Researcher: The target is the P-II family nitrogen regulator from Psychromonas: MSLKKVTAIFDELRLSNVEDTLRKHSIIGYTIHKTEGRGAYVDTYNKNKLSPHIQMDIYTSDKYAAKVAKIIINAAYTNTEDEGLVSITSVDELFWIHTKHAVQEDEFKIIEPENN

The starting binder is this nanobody, with residues numbered sequentially along each chain: QVQLVESGGGLVQAGGSLRLSCAASGSTFNIDQMGWYRQAPGKERELVAAINSDGTPTWYADSVKGRFTISRDNAKNTVYLQMNSLKPEDTAVYYCAAAIAFIAGLYWGQGTQVTVSS

Co-folded model of the target and the binder:
């Protein structure tokens, strides 16, 4: 089993829709934090042009990673301001701090859609 | 790892009540949100109710709002689903599930049958 991390950066206004969609696919465990997307610009006199973003990190297996990424992409998509990105990266090892032991393969089970 | 054991299912008349219990045992340090799913014959498994580790309900399906109540006793590692005003449409296998903190994954119970007769 290969471990994957799905990292998504998207508009904060889409967070509730992303979370609701993930819940419908039984994806509950993840981490988030707020970010601000800034380029190399030093002048920000128009604060209404900056949109706060969310970084969401989801640890999963290679079996589910592409599906997780697709769910987030579709849920975060907008017609006019769909800036953002999702990456899938390999994770060599993942450990529970509490037990000092590796996360087990059977801990990445999620519901498989049967009929949609 | 973690074992989830459901109980309290059975046959009940429409308008009646049942209380489901789900006891978690094993290495439960990484369990956060818990919940109940149900699956009627020929249908997808659907989330019915969910509750945070602090005992705050986080979600109810529209079809059960006002009739079902989820609760949690963390001292016993047990989650309950109080089902009132039961309808034949509530007939399903009810599964307990526990969300694993920080990662995409769930622990699942074996399920308990709930049958609501007219």
């Amino acid at each position: 089993m290969s471990l994957k991390k799905v990292t998504a950066i998207f508009d904060e206004l889409r967070l509730s829709n992303v979370e609701d969609t993930l819940r419908k696919h039984s994806i509950i465990g993840y981490t988030i934090h707020k970010t601000e997307g800034r380029g190399a610009y030093v002048d920000t006199y128009n604060k209404n042009k900056l949109s706060p973003h969310i970084q969401m990190d989801i640890y999963t297996s290679d079996k589910y990673a592409a599906k997780v990424a697709k769910i987030i992409i579709n849920a975060a998509y907008t017609n006019t301001e769909d800036e953002g990105l999702v990456s899938i990266t390999s994770v060599d090892e993942l450990f529970w701090i509490h037990t000092k032991h590796a996360v087990q393969e059977d801990e990445f089970k999620i519901i498989e859609p049967e009929n949609n | 790892q973690v074992q989830l054991v459901e109980s309290g299912g059975g046959l009940v008349q429409a308008g009646g009540s049942l209380r489901l219990s789900c006891a978690a045992s094993g290495s439960t340090f990484n369990i956060d949100q818990m919940g109940w799913y149900r699956q009627a014959p020929g249908k997808e498994r659907e989330l019915v109710a969910a509750i945070n580790s602090d005992g705050t309900p986080t979600w109810y399906a529209d079809s059960v709002k006002g009739r079902f109540t989820i609760s949690r006793d963390n001292a016993k590692n047990t989650v309950y689903l109080q089902m009132n005003s039961l309808k034949p449409e509530d007939t399903a296998v009810y599964y307990c599930a526990a969300a694993i903190a920080f990662i995409a994954g769930l622990y699942w119970g074996q399920g308990t049958q709930v049958t609501v007769s007219s």

Modeller: Every structure and binding outcome here is a computer prediction, not a measurement.

Researcher: What does N30M, in the binder's CDR1, do?

Modeller: The modelled interaction gets weaker. Asn30 rests against the target's Trp96 and hydrogen-bonds to its Glu107. Methionine keeps the tryptophan contact, but its side chain cannot donate that bond, which probably explains the loss.

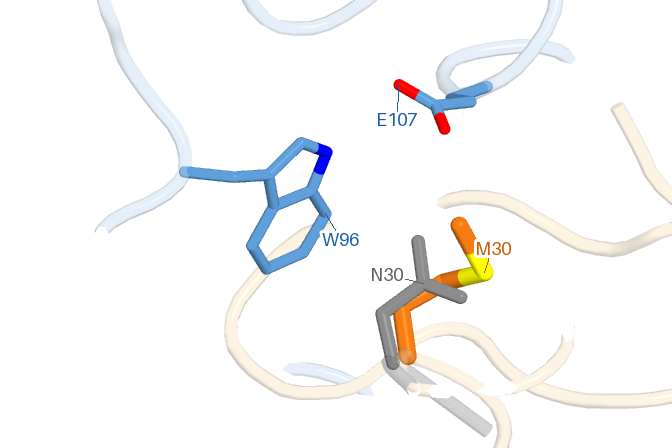
The N30M edit, with the old side chain in gray, the new one in orange, and target Trp96 and Glu107 in blue. The close-ups each come from a single predicted structure, whose polar contacts are dashed; the description keeps to bonds found in a majority of the models.

Researcher: And F102M, I103R and A104S together, in CDR3?

Modeller: Computed binding goes down sharply, and the model cannot place the binder reliably. Originally, Phe102 touches target Thr31, Ile103 nestles among target Tyr59, Trp96, Glu107 and Phe108, and Ala104 pairs its backbone with target Gly29 and Tyr59. A charged arginine may suit that largely aromatic patch poorly, though any of the edits could contribute.

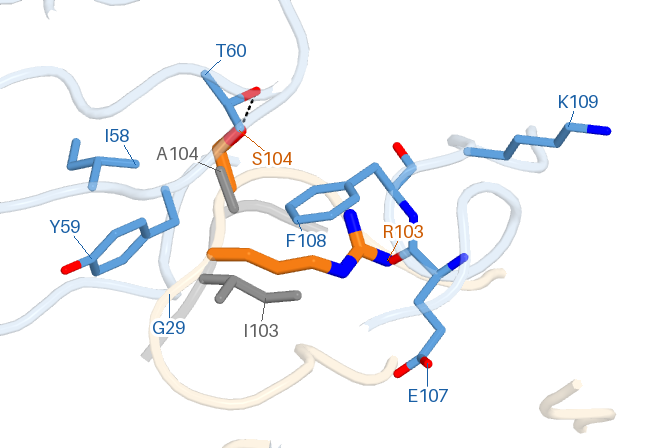
I103R and A104S, with target residues including Gly29, Tyr59, Glu107 and Phe108.

Researcher: What about T58V in CDR2, with A99L and F102L in CDR3?

Modeller: This design comes out ahead in the prediction and becomes the current lead. Val58 grazes target Arg23, where threonine has no lasting contact. Leu99 keeps alanine's contact with target Ile28 and also reaches Ser26, while residue 102 trades target Thr31 for Trp96.

Elsewhere, binder Asp32 meets target Ile28, and binder Tyr37 gains contact with Ser26 and a hydrogen bond to the Arg23 backbone. Binder Ala104 and Leu106 lose backbone bonds to target Gly29 and Lys109, respectively. Added nonpolar contact may outweigh those losses, but no single edit can take the credit.

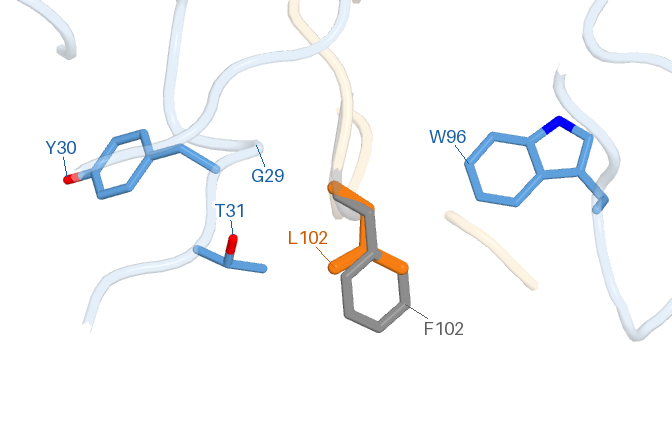
F102L beside target Gly29, Tyr30, Thr31 and Trp96.

Researcher: How does L99F fare on that background?

Modeller: It is less likely to bind, by the model. Phenylalanine touches the same target residues as leucine, Ser26 and Ile28. Binder Gln33 gains a hydrogen bond to target Arg23, but Asp32 leaves target Ile28 and Ile103 loses a backbone bond to target Gly29. The larger ring may be nudging its neighbours out of place.

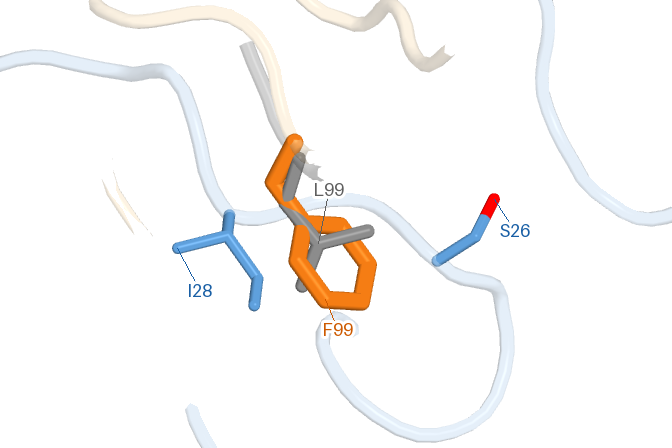
L99F with target Ser26 and Ile28.

Researcher: What happens with N30V?

Modeller: The modelled interaction gets much weaker. Valine holds neither of asparagine's target partners, Trp96 and Glu107, and neighbouring Phe29 comes away from target Trp96 and Thr99. New contacts in and just after CDR3 do not compensate. A branched, nonpolar residue here seems to unsettle CDR1.

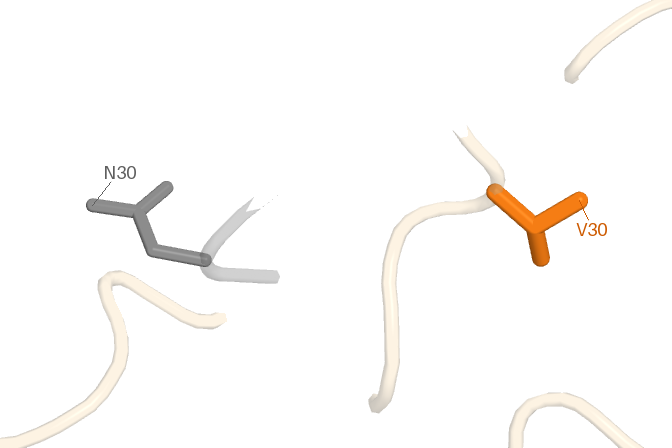
N30V, with the old binder laid onto the new pose and no target residue near enough to draw.

Researcher: And the CDR3 edits I100K, A101G and L102P?

Modeller: That design falls far behind in the prediction. Lys100 keeps isoleucine's contact with target Trp96 and forms a salt bridge with Glu107. Gly101, like alanine, only skims the surface, and Pro102 adds target Tyr30 and Thr31 to Trp96. In CDR1, however, Phe29 loses target Trp96, Asn30 its bond to Glu107, and Asp32 its contact with Ile28. Glycine and proline may reshape CDR3, or lysine may compete for the glutamate.

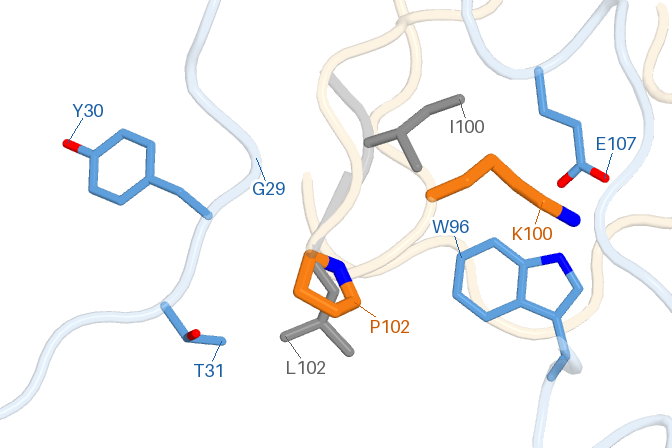
L102P and I100K near target Tyr30, Thr31, Trp96 and Glu107.

Researcher: What does F29W do in CDR1?

Modeller: Computed binding goes up, making this the current lead. Tryptophan lies against target Trp96, His98 and Thr99, just as phenylalanine does, and its broader ring plausibly covers them better. The gain comes even though Asn30 loses its bond to target Glu107 and Ile103 its contact with target Tyr59.

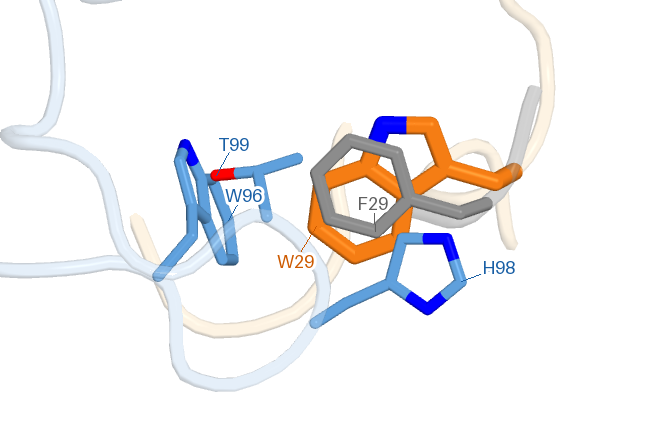
F29W with target Trp96, His98 and Thr99.

Researcher: How about Q33Y in CDR1, with I103S and G105K in CDR3?

Modeller: By the model, this is far less likely to bind, and no dependable pose emerges. In the current lead, Gln33 hydrogen-bonds to target Arg23 and touches Ile28, Ile103 sits against target Trp96, Glu107 and Phe108, and Gly105 brushes the surface. Serine would give up nonpolar contact, while tyrosine and lysine may not fit, but their effects cannot be separated.

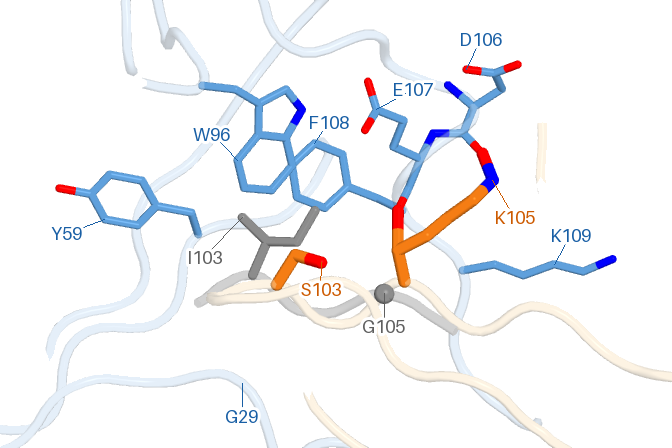
I103S and G105K among target residues including Trp96, Glu107, Phe108 and Lys109.

Researcher: And V58F, in CDR2?

Modeller: Computed binding drops steeply. Phenylalanine presses on target Arg23, which valine only grazes, but binder Trp59 loses its own contact with that arginine. Framework residues Tyr37 and Leu47 also lose target Ser26 and Lys24, respectively. Although Asn30 regains its bond to target Glu107, the ring appears to displace more useful contacts than it adds.

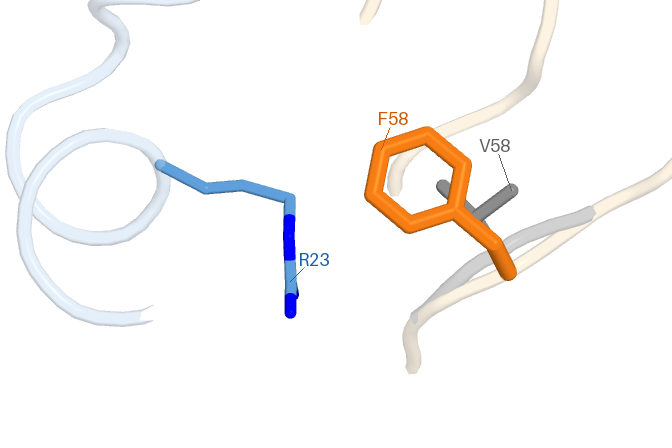
V58F and target Arg23, with the old binder laid onto the new pose.

Researcher: What comes of Q33N, L99M and G105E?

Modeller: The modelled interaction is much weaker, with no well-defined arrangement of the two proteins. Asparagine may be too short for glutamine's bond to target Arg23, and methionine is more flexible than the leucine against target Ser26 and Ile28. Glutamate adds bulk and negative charge where glycine skirts target Glu107. Any of these could be responsible.

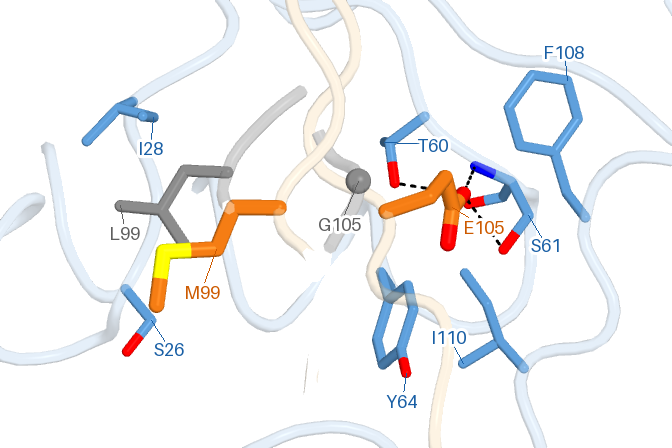
G105E and L99M, with target residues including Ser26, Ile28, Phe108 and Ile110.

Researcher: What about W29L and D32W in CDR1, plus L106W in CDR3?

Modeller: The design lands far behind in the prediction, and its position on the target is uncertain. It removes the ring covering target Trp96, His98 and Thr99. It also puts large rings where Asp32 meets target Ile28 and where Leu106 meets target Ser26, Lys109 and Ile110. Lost coverage and crowding are both plausible causes.

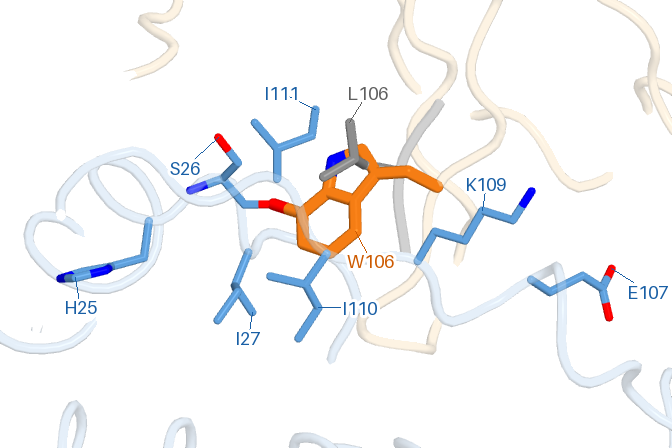
L106W near target Ser26, Lys109, Ile110 and their neighbours.

Researcher: And I103D alone?

Modeller: Computed binding goes down a long way, leaving no trustworthy pose. Isoleucine lies against target Trp96, Glu107 and Phe108, with its backbone bonded to Gly29. Aspartate would bury a negative charge among aromatic rings and beside a glutamate. This single edit suggests the site needs a hydrophobic residue, consistent with the designs carrying arginine or serine there.

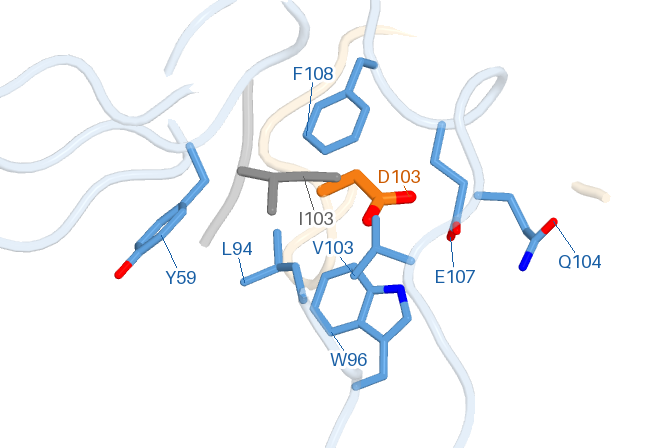
I103D laid onto the earlier design's pose, with target residues including Tyr59, Trp96, Glu107 and Phe108.

Researcher: How do A101D, L102F and A104F fare in CDR3?

Modeller: The model rates this design much less likely to bind and finds no convincing placement. Ala101 lightly touches target Ile28, Gly29 and Trp96, an unpromising setting for a charge, and Leu102 also meets Trp96. Ala104 sits against target Ile27, with backbone bonds to Tyr59 and Lys109. A ring there might force the backbones apart, though that edit is not isolated.

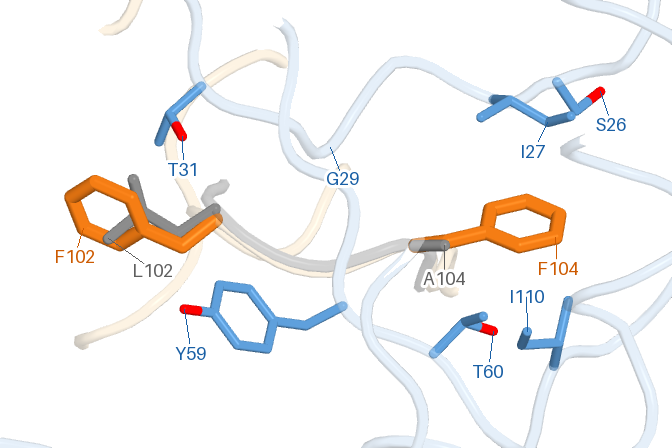
A104F and L102F, with target residues including Ile27, Gly29, Thr31 and Tyr59.

Researcher: What does L102I do?

Modeller: The modelled interaction weakens. Isoleucine still touches target Trp96, but neighbouring Ile103 loses its backbone bond to target Gly29. Branching closer to the main chain may restrict the shape the loop can take.

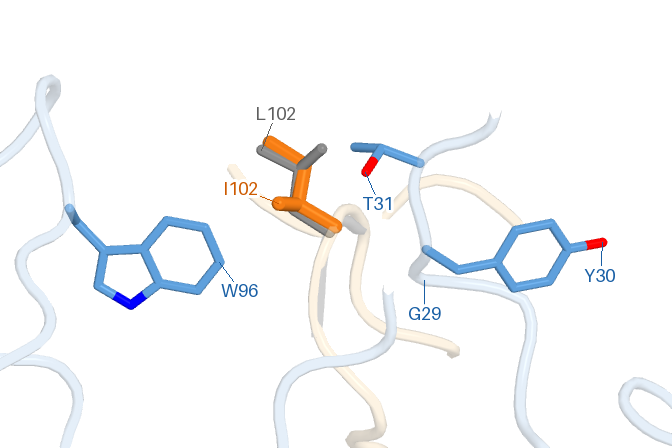
L102I with target Gly29, Tyr30, Thr31 and Trp96.

Researcher: And L102T?

Modeller: It comes out behind the current lead in the prediction. The contact with target Trp96 remains, so the contacts do not explain the drop. Threonine branches at the same carbon as isoleucine, which may be their shared drawback.

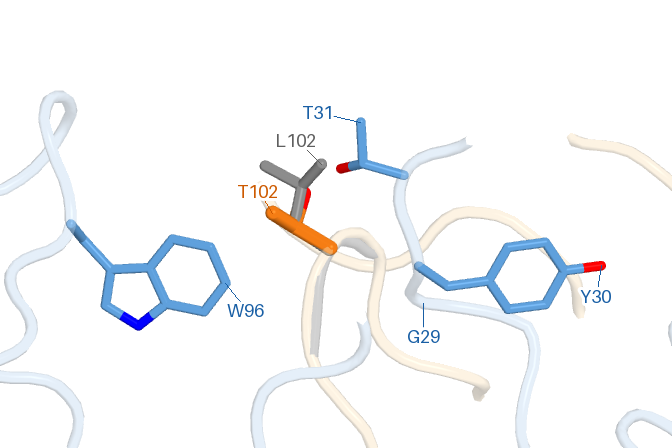
L102T beside target Gly29, Tyr30, Thr31 and Trp96.

Researcher: What about L102F by itself?

Modeller: Computed binding is essentially unchanged, and Leu102 stays. Both side chains rest on target Trp96, and neither branches at its first carbon. Since this restores the starting residue, the earlier gain probably owes more to T58V or A99L than to F102L, although Trp29 is now present. It also points to A101D, A104F or both as the trouble in their design.

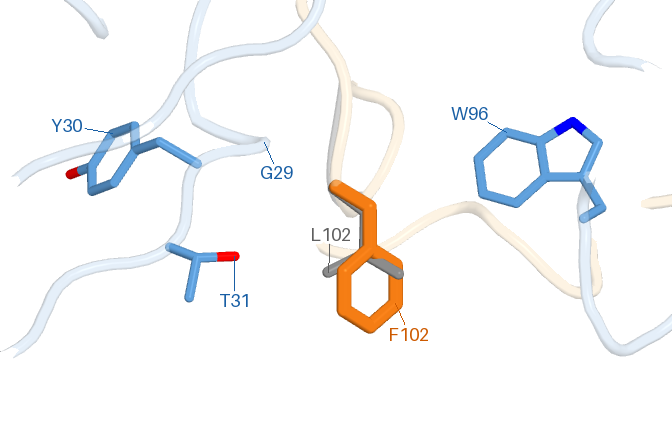
L102F near target Gly29, Tyr30, Thr31 and Trp96.

Researcher: Which design is best overall?

Modeller: The one carrying F29W, T58V, A99L and F102L, which is far ahead of the start in the prediction and has a confidently modelled interface: QVQLVESGGGLVQAGGSLRLSCAASGSTWNIDQMGWYRQAPGKERELVAAINSDGTPVWYADSVKGRFTISRDNAKNTVYLQMNSLKPEDTAVYYCAALIALIAGLYWGQGTQVTVSS

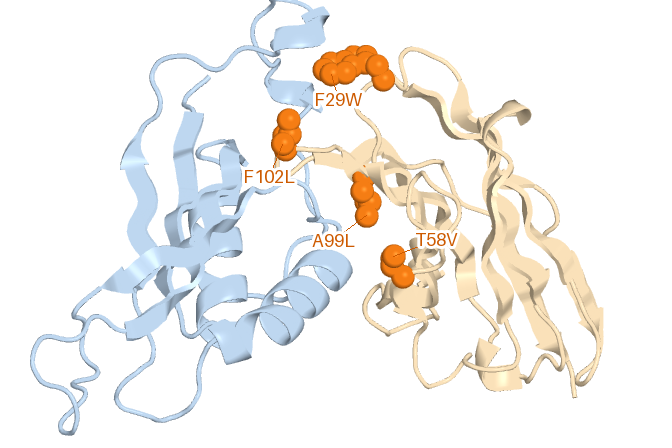
The whole final complex, with the target in pale blue, the binder in pale orange, and side chains that differ from the start as orange spheres.

Researcher: So what does this target want from a binder?

Modeller: The predictions favor hydrophobic cover around the target's Trp96. On the binder, that means tryptophan at 29, isoleucine at 103, and leucine or phenylalanine at 102, with Ile100 alongside. Asparagine does better at 30 than methionine or valine, although the best design lacks its hydrogen bond.

Around target Ser26 to Gly29, they favor leucine over phenylalanine at binder position 99, and a CDR3 close enough for Ile103 and Ala104 to make backbone bonds. Keeping 101, 104 and 105 small and retaining Leu106 looks prudent, though that evidence comes from combined edits. Binder Gln33, Tyr37, Leu47 and Trp59 hold the target helix around Arg23, with a modest side chain such as valine at 58.

The predictions argue against charge at 103, isoleucine or threonine at 102, and phenylalanine at 58 or 99. Even a new contact or salt bridge can accompany weaker computed binding when other residues lose their hold.